# Swapping side chains in a minibinder for YbaB

The target is the DNA-binding protein YbaB from Actinoplanes.

Target sequence: MDEGGILGPDGARDYLRGWQGRVDRMAVDARAVSERLGNLRVTAEDANGIAEVTIDSTGALVDIRFSERIQHAQPDVVSRAVLNAVREARSSAADRSRQIVLDIMGGESAAGRAIADRMAEQLRGPDSGGAGRGVEG

Starting minibinder: SDDDDDEVIRRIARRIRRELSSIPNPNHRAFFAREIVKAAARTLDGRISRRAAIRIMRKILELLEA

Backbone model:
Amino acid sequence: MDEGGILGPDGARDYLRGWQGRVDRMAVDARAVSERLGNLRVTAEDANGIAEVTIDSTGALVDIRFSERIQHAQPDVVSRAVLNAVREARSSAADRSRQIVLDIMGGESAAGRAIADRMAEQLRGPDSGGAGRGVEG
Amino acid sequence: SDDDDDEVIRRIARRIRRELSSIPNPNHRAFFAREIVKAAARTLDGRISRRAAIRIMRKILELLEA
């Protein structure tokens, strides 16, 4: 844009009304995505097979199960196992949630891809790049 | 005029809030409200000034968060 605007006042108002239609379509798609995500559950296990967690699409813990190995594990080992399992589940849920957005909002659109990427980033959380420093011994 | 633009902006914000109100998850409502406005604002780029598009986006987001 060379001069800060292509349309006059009436043209801008008409363009804004068309913009409402785009917004409405994306809102309908958002409802469909939210419904699909409501059914999503992701289960992951820590590397040592101590803990298995299930989370929903918001990252909320829905279920947790422990193997018999817990009977001989120190509490801090169990705690780290749970955190590692949650991290894995969040990564998998982010990938699945991204795909759901792409399926409904369209992977060909720049808007759909941006929304999908943003949702995946929210779900991975702040420690997604660090990996746990769990030490077993 | 600015008054007419403000009325269109308010109408858009009310529409988004109404359409998203059927989503039971409040985190999804907030996320999509923000992302829809951002995505739609990109289509205004090149049709009106970038400064005007940013102002419109900001005003809509303020109304949705209030």

Every structure and every change in binding described here is a computed prediction, not a measurement.

## The end of helix 1 and the body of helix 2

The first swap is Ser22Glu, in the binder's helix 1, where serine only grazes the target's Arg31. Introduced into the binder, it leaves predicted affinity about the same. Glutamate reaches far enough to lie against Arg31, but the opposite charges form no salt bridge. The starting design remains the parent, the best design so far, on which each swap is made.

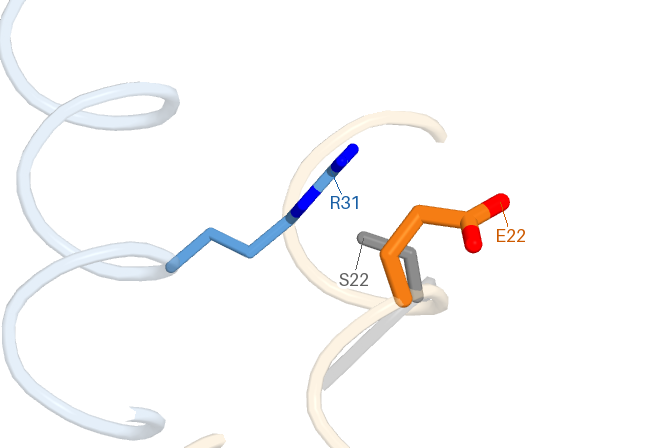
Ser22Glu beside the target's Arg31, with the old side chain in gray, the new one in orange and target residues in blue. In every panel, a dashed line is a polar contact in that particular model; the discussion ignores those that don't recur across predictions.

Phe32Tyr adds a hydroxyl to a helix 2 ring that rests on the target's Ala30, Val33, Met105 and Met119. This variant is likely a far poorer binder than the parent. No reliable pose emerges, perhaps because this nonpolar patch offers the hydroxyl neither room nor a hydrogen-bonding partner.

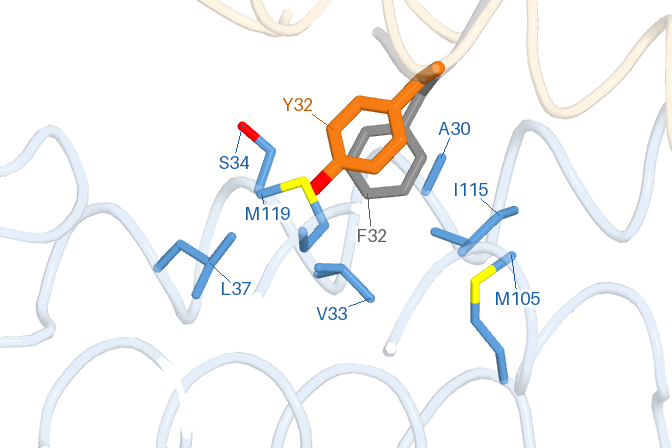
Phe32Tyr with the target's Ala30, Val33, Ser34, Leu37, Met105, Ile115 and Met119.

Ala41Lys replaces a helix 2 residue that has no lasting contact with the target. Predicted binding deteriorates. Lysine makes no steady contact either, and the binder's Glu35 stops packing against the target's Arg118. The contacts do not explain how one leads to the other.

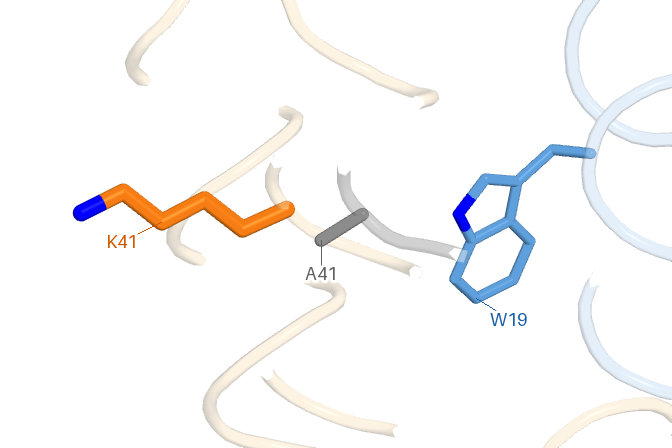
Ala41Lys with the target's Trp19.

Phe32Ala removes the ring that covers the target's Ala30, Val33, Met105 and Met119. Modelled affinity is greatly diminished, and the binder cannot be placed with confidence. A methyl group presumably leaves too much of the hydrophobic patch unfilled.

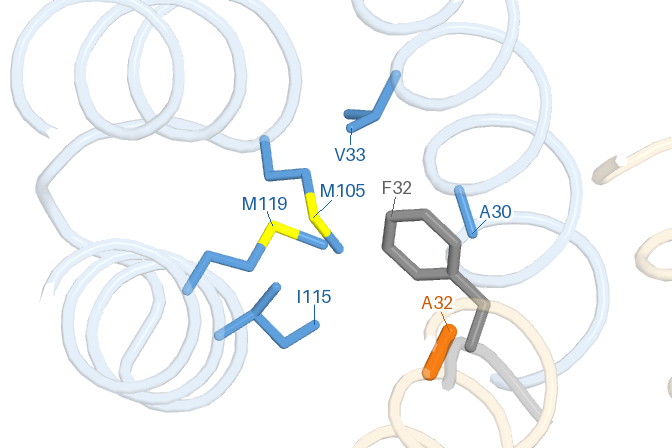
Phe32Ala with the target's Ala30, Val33, Met105, Ile115 and Met119.

Phe32Met offers the same patch a flexible, sulfur-containing chain. With this swap, predicted affinity is roughly conserved. Methionine touches only the target's Ala30 and Met119, and the pose shifts: the binder's Arg11, Ile12 and Glu19 gain contacts while Leu20 and Ile23 lose some. A long nonpolar chain can apparently stand in for the ring, but without an advantage the parent keeps Phe32.

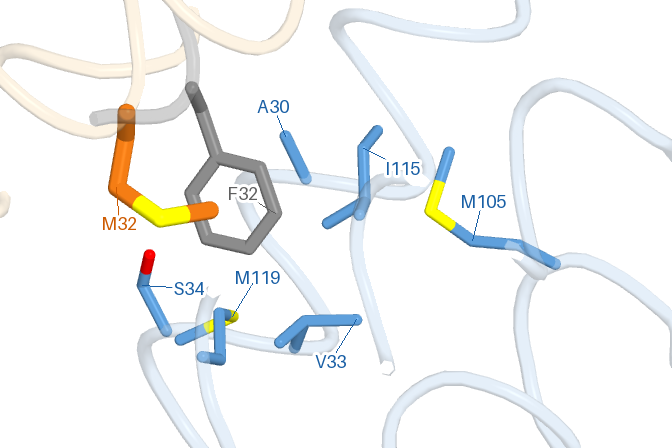
Phe32Met with the target's Ala30, Val33, Ser34, Met105, Ile115 and Met119.

Phe31Met makes the same exchange next door, where the ring lies against the target's Ile115, Arg118, Met119 and Gln122. The result is likely a poorer binder than the parent. Methionine keeps the first three partners but misses Gln122, and the pose moves. A broad, flat ring may cover this stretch of target helix better than a narrow chain does.

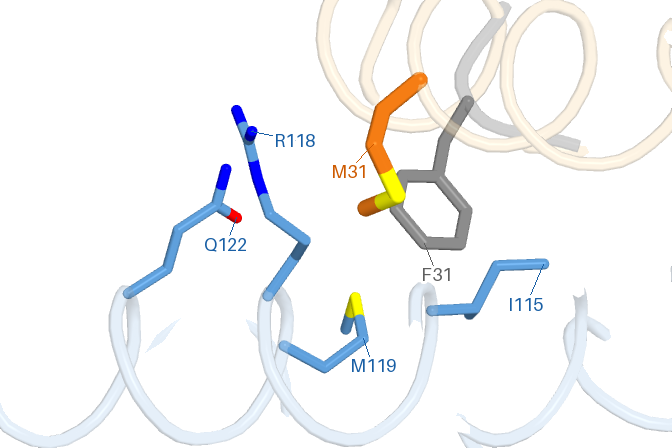
Phe31Met with the target's Ile115, Arg118, Met119 and Gln122.

## The interface margins and the N-terminal loop

Arg11Lys exchanges one positive side chain for another at a helix 1 position with no steady target contact. Computed binding holds steady. Lysine also stays free of the target, so the choice seems to matter little, and Arg11 stays.

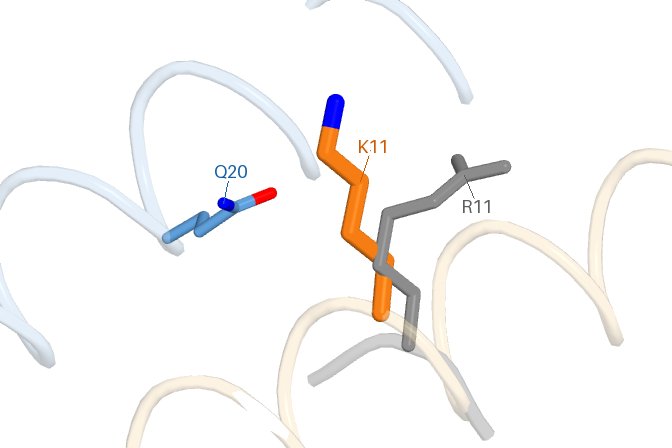
Arg11Lys with the target's Gln20.

Val37Tyr puts a large aromatic group on helix 2, where valine has no persistent partner on the target. The parent's predicted affinity is retained, and the swap is not adopted. Tyrosine finds no partner either, although a few contacts rearrange elsewhere. Extra bulk probably achieves little unless it reaches the target.

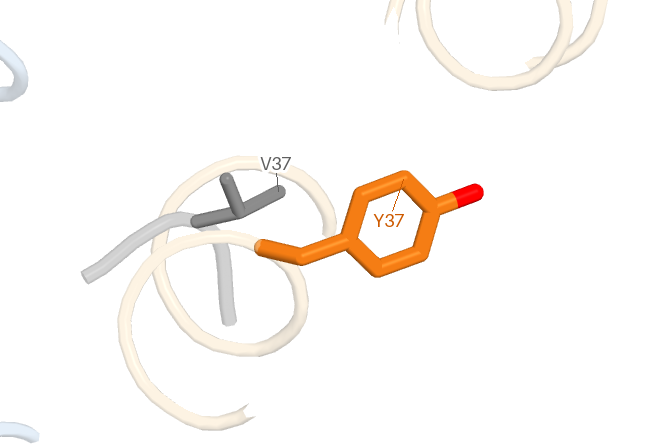
Val37Tyr, with no target residue near enough to be drawn.

Asp4Gln removes a charge from the binder's N-terminal loop, where aspartate forms a salt bridge with the target's Arg13. The variant's computed affinity is essentially unchanged. The pose shifts and glutamine hydrogen-bonds to the same arginine, suggesting that the charge pair is dispensable. The parent is still the starting design.

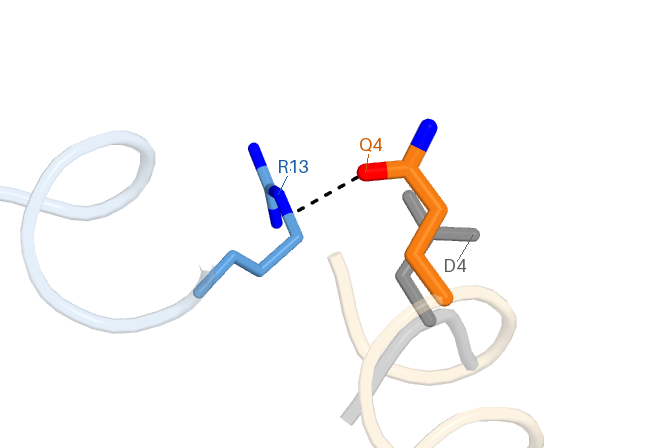
Asp4Gln with the target's Arg13.

## Helix 2 and the loop before it

Phe32Ile tries a branched side chain in place of the ring on the target's Ala30, Val33, Met105 and Met119. This is likely a weaker binder than the parent. In a shifted pose, isoleucine touches the target's Ile115 and Met119 but leaves the other three original partners. Being hydrophobic is apparently not enough: isoleucine branches close to the backbone and lacks the reach of phenylalanine or methionine.

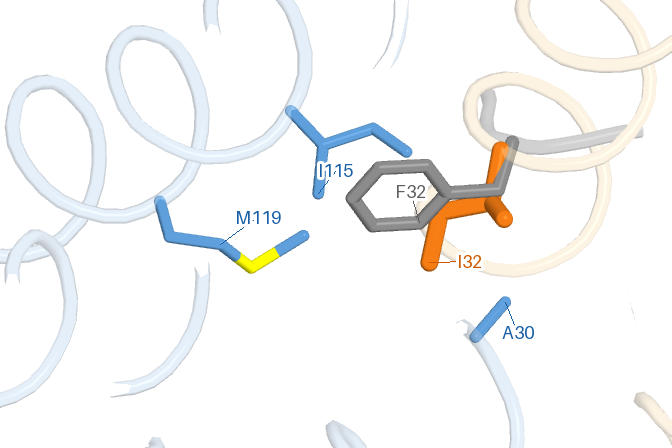
Phe32Ile with the target's Ala30, Ile115 and Met119, the old binder laid onto the new pose.

Ile23Phe enlarges a residue in the loop between the binder's first two helices, which nestles against the target's Ala30, Arg31 and Ser34. Predicted binding deteriorates sharply, and no dependable pose is found. The rigid ring may be too large for a spot so close to the target's helix.

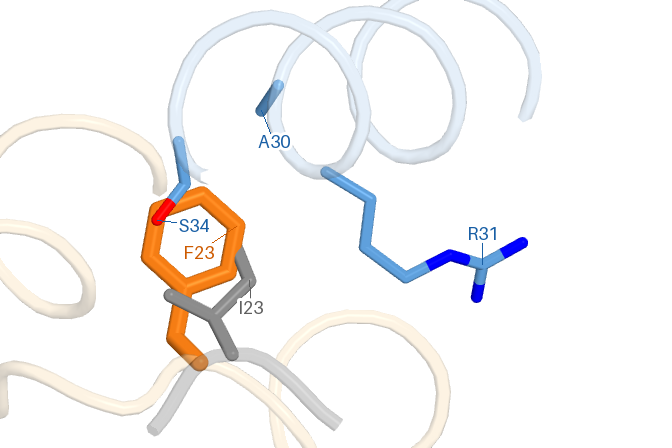
Ile23Phe with the target's Ala30, Arg31 and Ser34, the variant laid onto the earlier design's pose.

## Both ends of helix 1

Val8Ala trims a helix 1 side chain that leans on the target's Leu16. Modelled affinity improves, and this variant becomes the parent. Alanine hardly reaches Leu16, but contacts appear elsewhere. The binder's Arg15 meets the target's Gln20, while its Val37 packs against the target's Trp19 and its Ala40 gains a backbone hydrogen bond to the target's Tyr15. The binder's Leu44 loses its packing with that tyrosine. The smaller residue may let the surrounding surfaces settle together more comfortably.

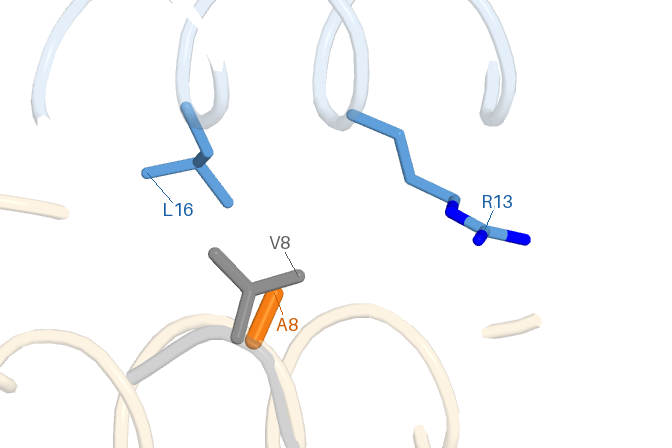
Val8Ala with the target's Arg13 and Leu16.

Ile23Phe is now made in the Ala8 parent, where isoleucine touches the target's Arg31 and Ser34. Introduced here, it gives a far lower predicted affinity. Again there is no trustworthy pose. The same result in two backgrounds supports a local problem with size or shape.

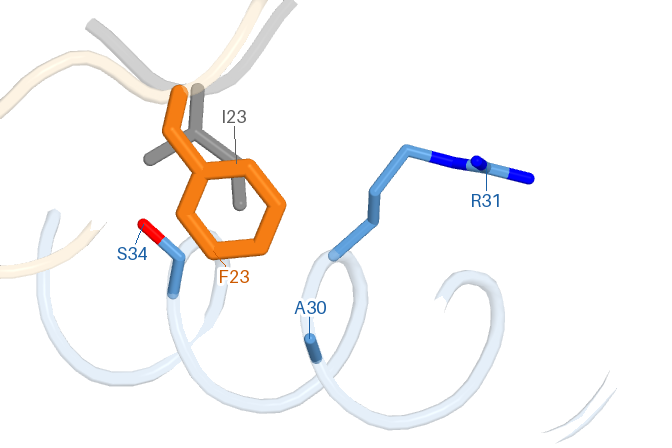
Ile23Phe in the Ala8 parent with the target's Ala30, Arg31 and Ser34, the variant laid onto the earlier design's pose.

Asp4Leu makes position 4 of the N-terminal loop nonpolar; in this parent, aspartate only brushes the target's Arg13. The variant is likely a better binder and becomes the new parent, carrying Ala8 with it. Leucine packs against the target's Leu16, and the pose shifts. The binder's Ile12 moves from the target's Trp19 to Gln20, its Phe32 adds the target's Ile115, and its Glu19 no longer sits near the like charge of the target's Asp24.

Covering Leu16, which Ala8 had left largely untouched, is a plausible source of the gain. Polar glutamine brought no such predicted benefit, though it was tested with Val8 still present.

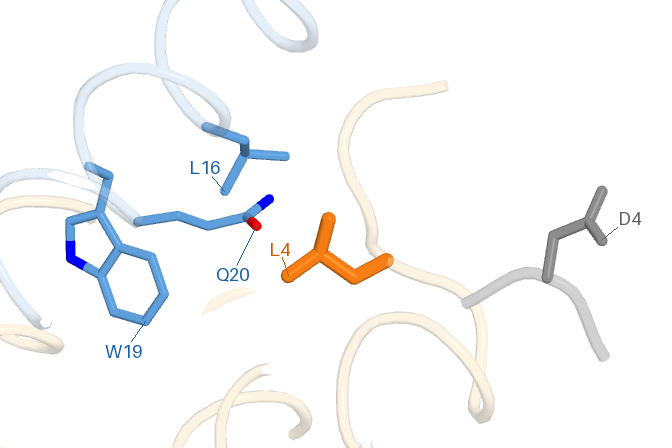
Asp4Leu with the target's Leu16, Trp19 and Gln20, the old binder laid onto the new pose.

## Helices 2 and 3, away from the target

Arg34Glu reverses a charge on helix 2, at a position with no stable target contact. Predicted binding stays level with the parent's. Glutamate does not engage the target either, which probably explains the indifference, and Arg34 is kept.

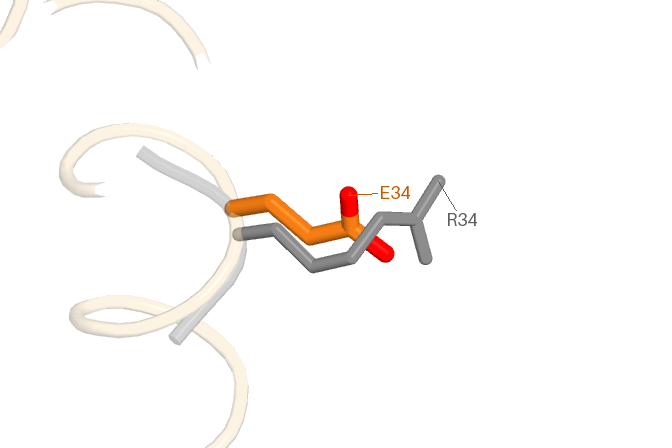
Arg34Glu, with no target residue close enough to show.

Ala52Lys lengthens a helix 3 residue that likewise has no steady hold on the target. Computed affinity is diminished, so Ala52 stays. Lysine makes no lasting contact, and the interface offers no explanation. An effect on the binder's own fold is possible but unproven.

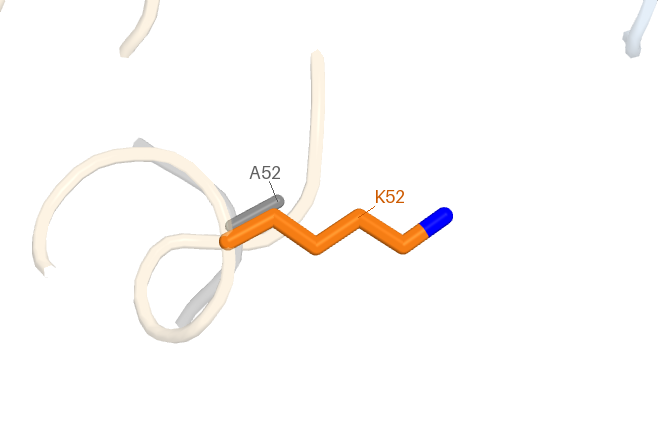
Ala52Lys, with no target residue within drawing range.

## What YbaB wants from a binder

The best design carries Val8Ala and Asp4Leu. It has a confidently modelled interface and is predicted to bind far better than the starting design.

Final sequence: SDDLDDEAIRRIARRIRRELSSIPNPNHRAFFAREIVKAAARTLDGRISRRAAIRIMRKILELLEA

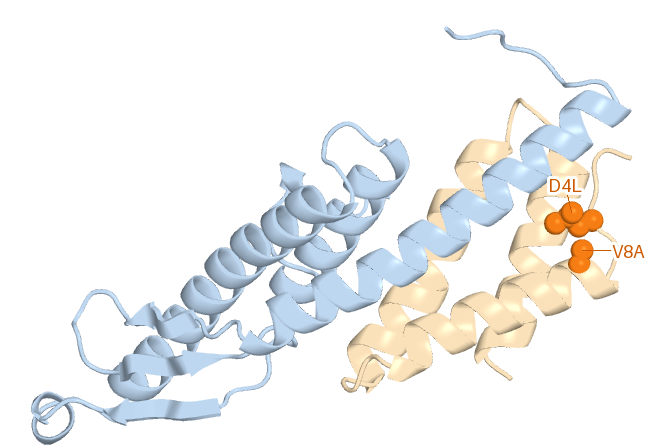
The final complex, with the target in pale blue, the binder in pale orange and the side chains changed by Asp4Leu and Val8Ala as orange spheres.

The predictions favor a largely hydrophobic interface with closely fitted side chains. Binder position 32 needs a long nonpolar residue, phenylalanine or methionine, for the patch around the target's Ala30 and Met119. Position 31 prefers phenylalanine to methionine against the target's Ile115, Arg118 and Met119, and position 23 suits compact isoleucine beside the target's Ala30, Arg31 and Ser34. Near the N-terminus, the favored pairing is a small alanine at 8 with a leucine at 4 that covers the target's Leu16.

Other contacts were not tested by swaps. In the final model, the binder's Ala40, Thr43, Leu44 and Ile56 surround the target's Trp19. The binder's His28 hydrogen-bonds to the target's Ser34 and Ser57, and its Arg15 and Arg47 form salt bridges with the target's Asp24 and Asp2, respectively.

The predictions argue against tyrosine, alanine or isoleucine at binder position 32, phenylalanine at 23, and lysine in place of Ala41 or Ala52, even though neither alanine steadily touches the target. The swaps tried at the marginal positions 11, 22, 34 and 37 are tolerated but bring no predicted gain.